Biochemist: The target is a pectinesterase inhibitor domain-containing protein from Actinidia.

Target sequence: MTIRATSEHTKLAISMASKITTNSETASQLASIVGDCKDSYIDALDNLKEMMNALPSRDVGIMNSMLSAAIMDFSDCDDEFSGLNSPLLEFDAKLTKMTSNGLALIKLWSFIVVEVHIGC

Starting minibinder: NPTLIERLDPLFKRLPYPEVHALFLRVRAALEAEIRRLEAVVRSPASSEQAKEDARREIRLLTLTIPALGRRVGRKGRVDARREGEAAAA

Modelled complex:
């Protein structure tokens, strides 16, 4: 559920990025960086989709790897604005927080499941 | 425990693109070889059902990891080229 909300918010970030890049008044340097961020968000959506596909089978390895990759995709966008004011900063912060919270819960859930099986 | 993508990301960010590309090709080849080994485990009558299921899960993980790494390497190449172009124009 939380990761589905993260995917929906990523789509909003993609929509905002598209709006910025297609606005004729956007400076070319900004449009280039936001275009790279849009690509990173599309990659993050793919990673979140694969995470959600792994959820019914509780494939913790895939869930962990795909959420971590999505966090890195959001971080990459912020890194590209080094020294510039990012119009996507709040999107990236929220997406990173939502994804990190999901990852932490999955790691905790994995630990509990392993301990229950071993502890028996 | 860090994922393979998490382990590689600091190296990908530190190294220049040609070295990142070479590292990716080596990692991809190793992952493809491991997938083939795991596929043999799945097919073998000597493998337990648990070993086959563990192998299937790992194959799924590695199959997704390769393109995820490839996308990150591709972005590294584009970002480095843009930064070089900006430095030259400055």

Every structure and outcome here is a computed prediction, with no assay behind it.

The first candidate carries T3N, in a binder loop where threonine rests against the target's N64 and S65. What happens?

Structural biologist: The predicted effect is negative. Asparagine only grazes the target's S68, although the binder's R82 gains contact with the target's S32. The larger amide probably fits less well than threonine.

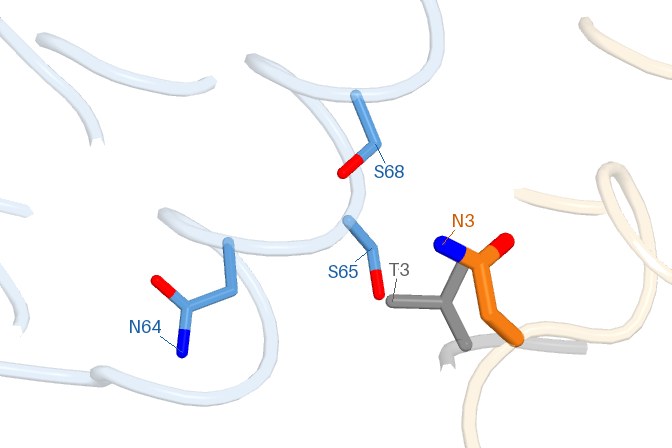
Close-up of T3N near the target's N64, S65 and S68, with the old side chain gray, the new one orange and target residues blue. The close-ups each come from a single predicted structure, whose polar contacts are dashed; some don't hold up in repeat predictions, and the text doesn't count them.

Biochemist: What about R83E, in the binder's third helix? The arginine just brushes the target's D79 and E80.

Structural biologist: It is expected to reduce affinity sharply, and no reliable bound arrangement emerges. Glutamate likely repels those acidic neighbors, so charge can matter even where contact is light.

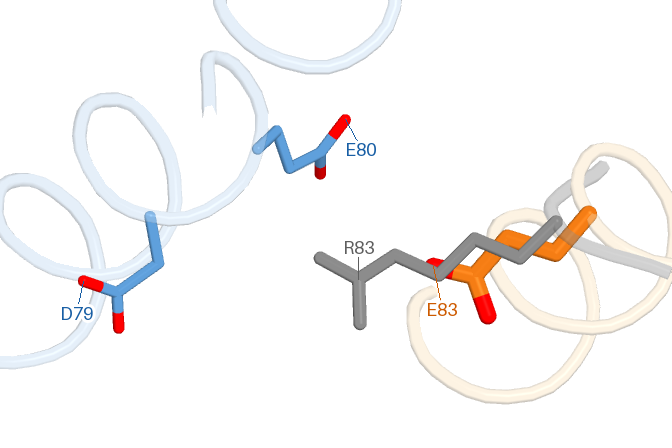
R83E with the target's D79 and E80.

Biochemist: Take R60L and R71K together, in that same helix. R60 forms a salt bridge with the target's D59. R71 lies against the target's D43, pairs with its charge and hydrogen-bonds to N47.

Structural biologist: The modelled interface improves greatly, making this the running best. L60 packs against the target's I62, while K71 still touches D43 but pairs with D46. In the binder's first helix, I5 gains contact with the target's A69, and E6 a salt bridge with its K107. Nonpolar packing on I62 may help, but this candidate cannot separate the two replacements.

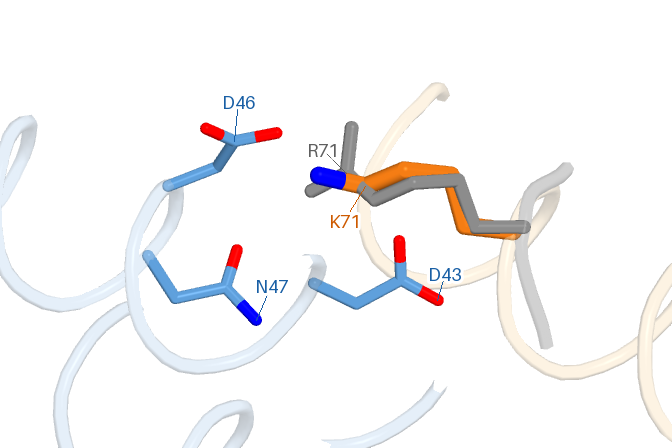
R71K with the target's D43, D46 and N47.

Biochemist: And R75M? This third-helix arginine touches the target's D39 and S40, hydrogen-bonds to S40 and forms salt bridges with D43, D73 and D76.

Structural biologist: Predicted binding is severely impaired, and the binder has no dependable placement. Methionine is long but uncharged, so it presumably leaves that cluster of carboxylates without a partner.

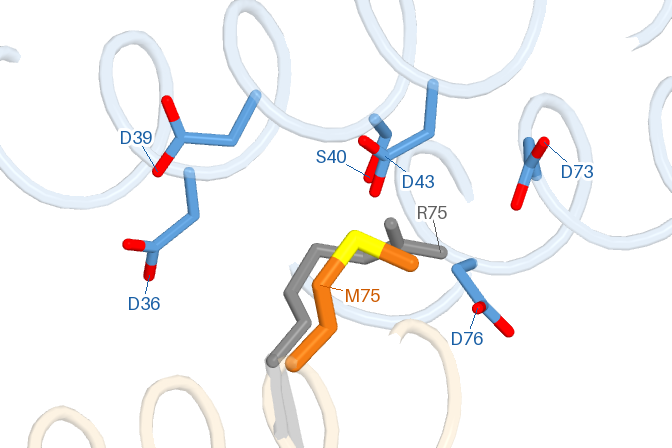
R75M laid onto the earlier design's pose, with the target's D36, D39, S40, D43, D73 and D76.

Biochemist: How does K13P fare? In the first helix, K13 hydrogen-bonds to the target's S75 and pairs with its D76 and D79.

Structural biologist: The predicted effect is strongly negative, with no trustworthy complex. Proline removes the charge and can also disrupt a helix, and either could be responsible.

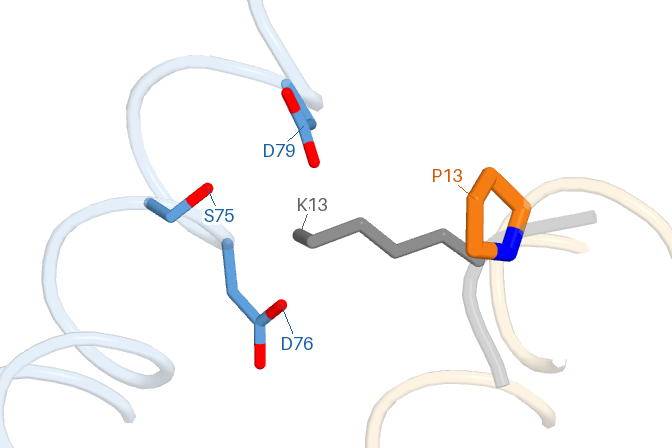
K13P with the target's S75, D76 and D79.

Biochemist: The binder's D80, in the third helix, has no lasting contact with the target. What does D80E do?

Structural biologist: It is expected to enhance affinity, and it joins the running best. The glutamate makes no lasting contact either, so the interface doesn't explain the gain. Glutamate does generally suit helices better than aspartate.

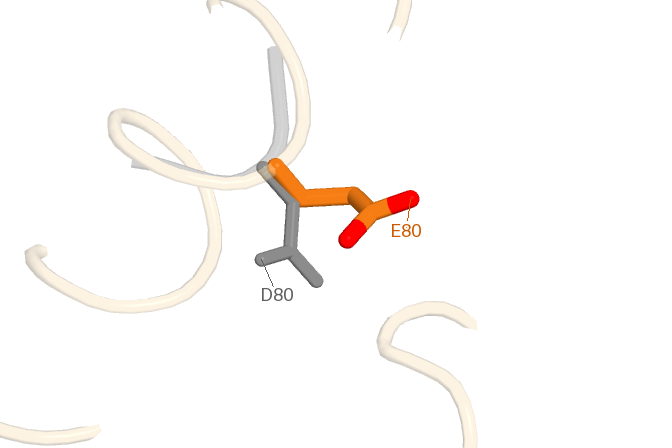
D80E, with no target residue close enough to be drawn.

Biochemist: P67K is in that helix too, at a proline with no stable target contact.

Structural biologist: The modelled interface improves, and K67 is carried forward. The lysine has no stable partner, but the binder's T3 gains a hydrogen bond to the target's S68. Removing a proline may make the helix more regular.

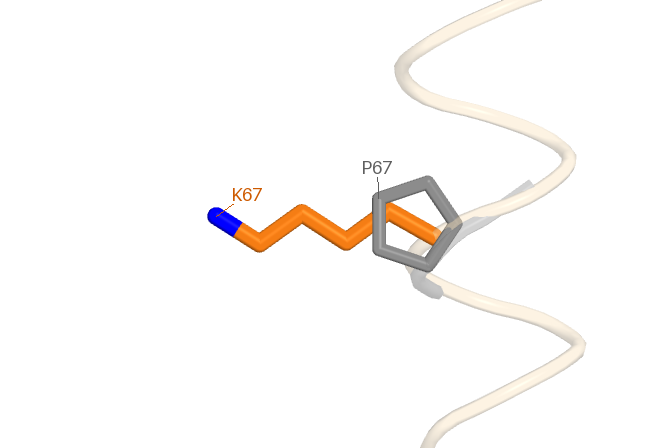
P67K, with no target residue near enough to show.

Biochemist: What about L60K, where the binder's leucine sits against the target's I62?

Structural biologist: Predicted affinity is about the same, so leucine stays. Lysine also packs on I62, probably through its hydrocarbon stem, which suggests the position needn't be wholly nonpolar.

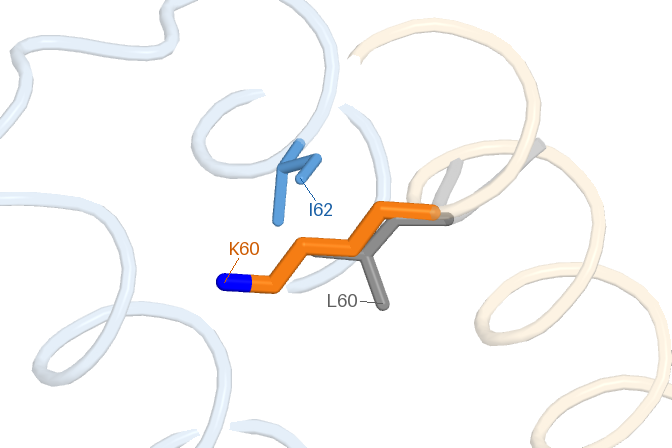
L60K with the target's I62.

Biochemist: And T63I? That third-helix threonine makes no regular contact with the target.

Structural biologist: The predicted effect is neutral, and the running best stands. Isoleucine finds no partner either, so its extra hydrophobic surface seems to go unused.

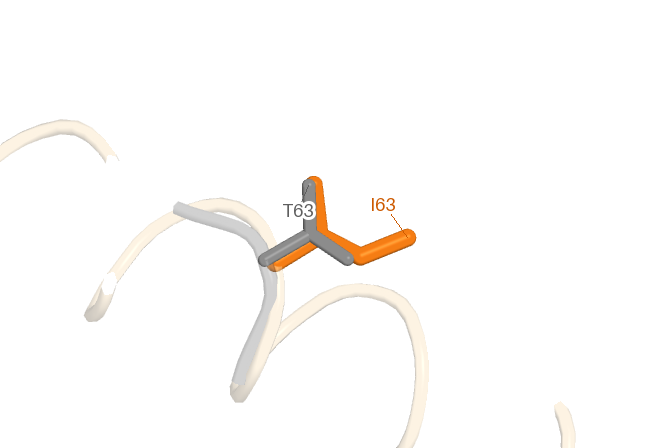
T63I, with no target residue within drawing range.

Biochemist: G74E changes a glycine in the same helix, also without a persistent target contact.

Structural biologist: The modelled interface is essentially unchanged, and glycine is kept. The glutamate doesn't engage the target, which may be why its negative charge is tolerated.

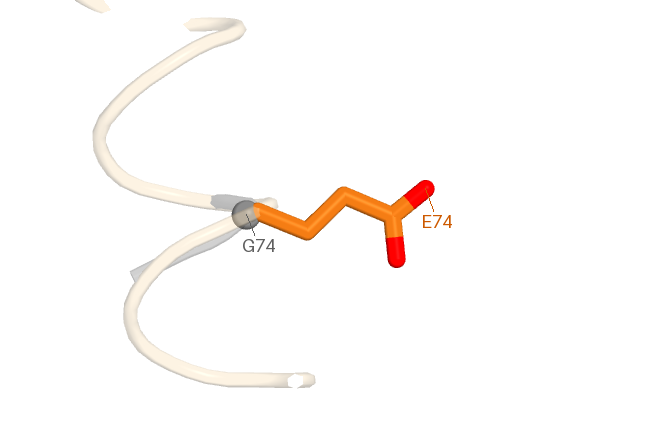
G74E, with no target residue close enough to show.

Biochemist: What of E6S, in the first helix? The glutamate touches the target's S68 and forms a salt bridge with its K107.

Structural biologist: It is expected to leave affinity much as it is, and isn't adopted. Serine holds neither contact. Meanwhile the binder's T3 packs against the target's S68, and the binder's D9 comes near the target's like-charged D76. The bridge to K107 appears dispensable.

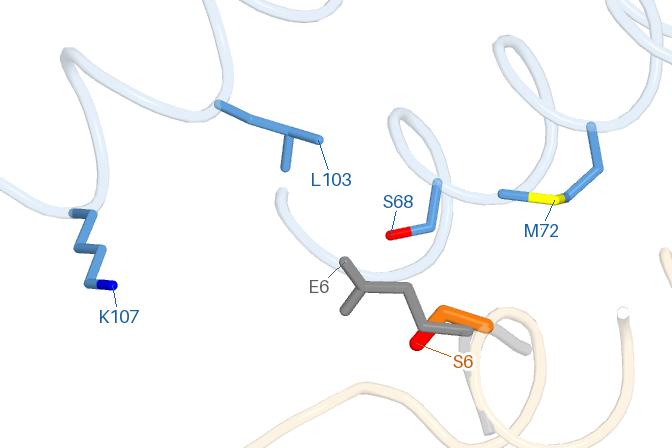
E6S with the target's S68, M72, L103 and K107.

Biochemist: Consider R75L with R82G. R75 engages the target's D39, S40, D43, D73 and D76. Farther along the helix, R82 hydrogen-bonds to the target's S32 and pairs with its D36.

Structural biologist: The pair is predicted to impair binding greatly, leaving no credible docked position. Both replacements remove positive charge facing acidic residues, and glycine may loosen the helix, but their shares can't be separated.

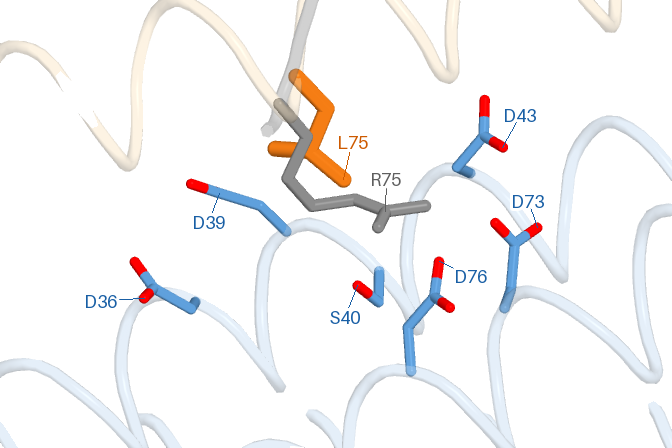
R75L with the target's D36, D39, S40, D43, D73 and D76.

Biochemist: What if R75L comes with I5V? R75 has those same partners, and I5, in the first helix, packs against the target's S68 and A69.

Structural biologist: The modelled interface deteriorates badly. V5 touches the target's A69 and M72, while L75 merely skims D39, S40 and D76. The binder's R57 gains contact with the target's D59, but hydrogen bonds from T3 to the target's S68 and from R82 to its S32 disappear, as does R78's salt bridge to its D39. Given the R75M result, losing arginine is the likelier cause, though I5V isn't examined alone.

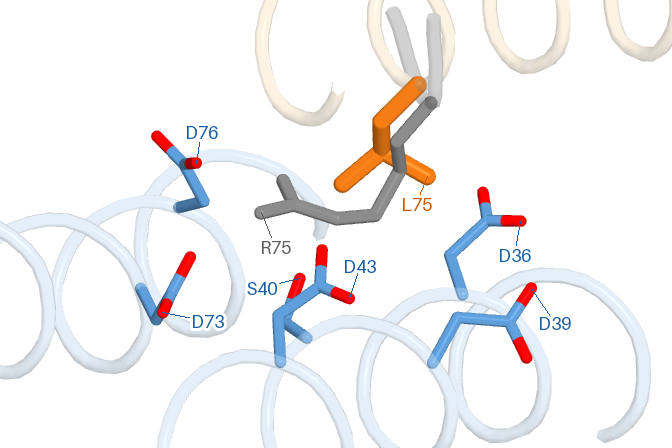
R75L, shown beside the target's D36, D39, S40, D43, D73 and D76.

Biochemist: How about R72E? This third-helix arginine lies against the target's M72 and D76, forming a salt bridge with the aspartate.

Structural biologist: A large loss of affinity is expected, and the binding arrangement becomes uncertain. Glutamate would sit near the target's D73 and D76, so repulsion is a plausible cause.

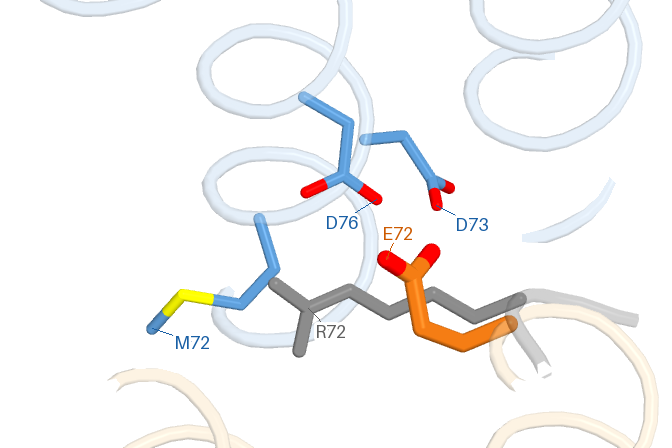
R72E laid onto the earlier design's pose, with the target's M72, D73 and D76.

Biochemist: Now L64M with K76R, both in the third helix. L64 packs against the target's E50, I62 and M66, and the binder's K76 pairs with the target's D76.

Structural biologist: Together they are predicted to impair binding. Methionine keeps E50 and M66 but loses I62, and the new arginine holds no steady contact. The binder's R57 does gain contact with the target's D59. Either the lost packing or the lost salt bridge could account for the decline.

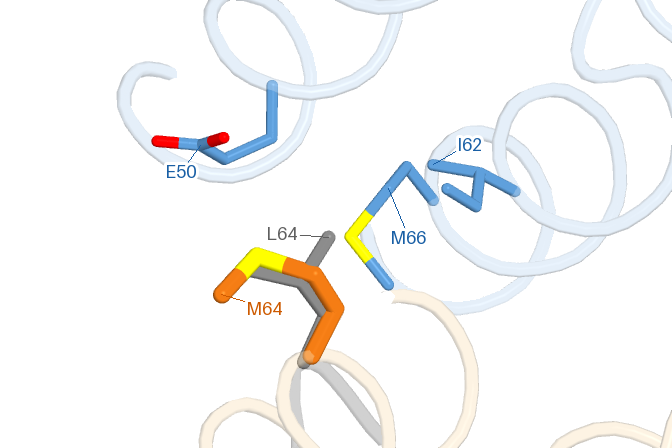
L64M with the target's E50, I62 and M66.

Biochemist: And R72N, at the arginine that touches the target's M72 and pairs with its D76?

Structural biologist: The predicted effect is negligible, so arginine remains. Asparagine still touches M72 and hydrogen-bonds to the target's D73 and D76. The binder's I5 and K13 gain contacts with M72, K13 through the target's backbone, and D9 nears the target's like-charged D76. Contacts lost are T3 with the target's S65, E6 with its S68 and K13 with its D79. Taken with R72E, this suggests a neutral hydrogen-bond donor suffices where an acid clashes.

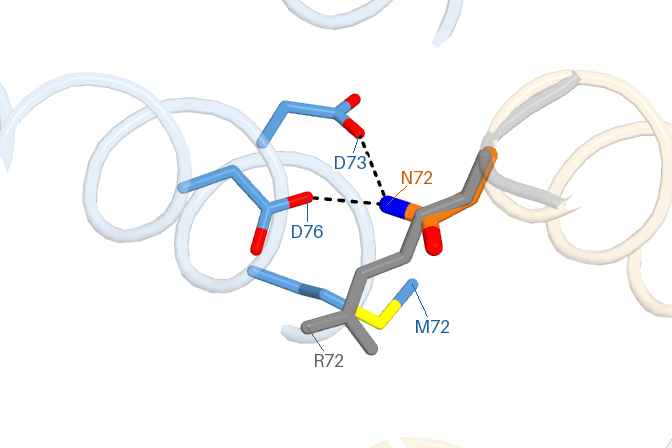
R72N with the target's M72, D73 and D76.

Biochemist: What does T3Q do? The loop threonine now touches the target's N64 and S65 and hydrogen-bonds to its S68.

Structural biologist: It is expected to reduce affinity. Glutamine only brushes those residues, and the binder's I5 loses contact with S68. As with asparagine, the amide may be too large to settle here.

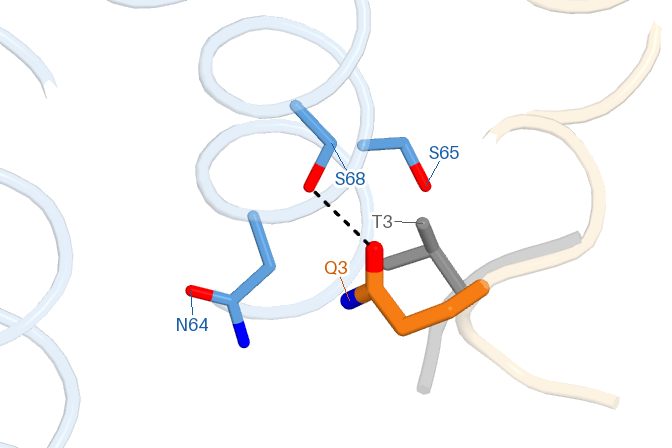
T3Q with the target's N64, S65 and S68.

Biochemist: And T3S, starting from those same threonine contacts?

Structural biologist: The modelled interface is about as good, and threonine is retained. Serine keeps only the contact with the target's S65, so small size may matter more than the hydrogen bond to S68.

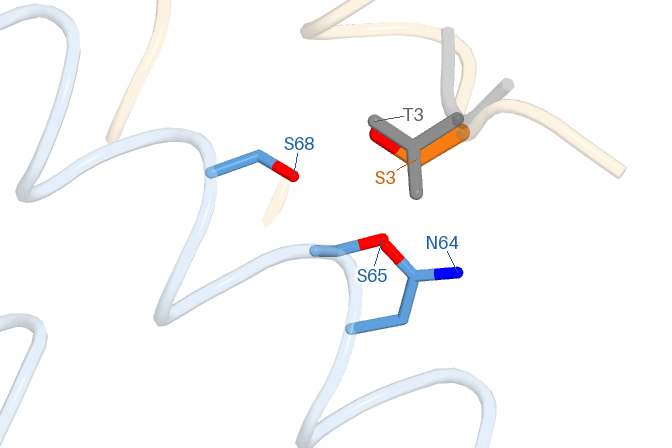
T3S with the target's N64, S65 and S68.

Biochemist: K71R restores the binder's original residue, where lysine touches the target's D43 and pairs with its D46.

Structural biologist: Predicted affinity hardly moves, and lysine stays. Arginine packs against both aspartates, pairs with D46 and hydrogen-bonds to the target's N47. Either base seems to serve, hinting that R60L drove the earlier joint gain, although the binder has changed elsewhere since.

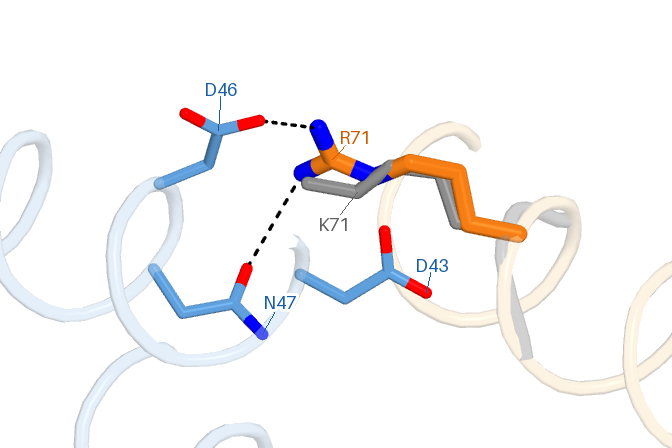
K71R with the target's D43, D46 and N47.

Biochemist: Which design is best overall?

Structural biologist: The one carrying R60L, P67K, R71K and D80E. Its interface is confidently modelled, and it is expected to bind far better than the start.

Final sequence: NPTLIERLDPLFKRLPYPEVHALFLRVRAALEAEIRRLEAVVRSPASSEQAKEDARREILLLTLTIKALGKRVGRKGRVEARREGEAAAA

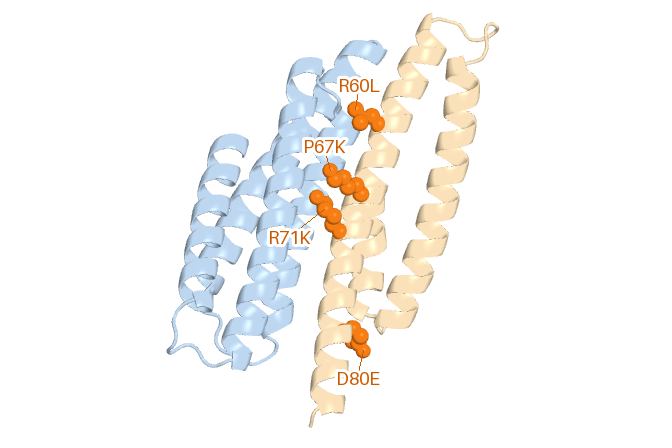
The whole final complex, with the target pale blue, the binder pale orange and side chains that differ from the start as orange spheres.

Biochemist: What does this target want from a binder?

Structural biologist: The predictions favor positive side chains along its acidic helices. The clearest case is the binder's R75, facing the target's D43, D73 and D76. The binder's K13, K76, R78, R82 and R83 add salt bridges, though their individual worth is less certain. Position 71 accepts lysine or arginine, and position 72 arginine or asparagine.

Around the target's I62 and M66, they favor hydrocarbon packing from the binder's L61 and L64, with leucine or lysine at 60. Position 3 suits a small threonine or serine. Away from direct contact, the helix-friendly K67 and E80 are preferred in the binder.

They argue against acids at binder positions 72 and 83, nonpolar replacements at 75, proline at 13 and amide side chains at 3.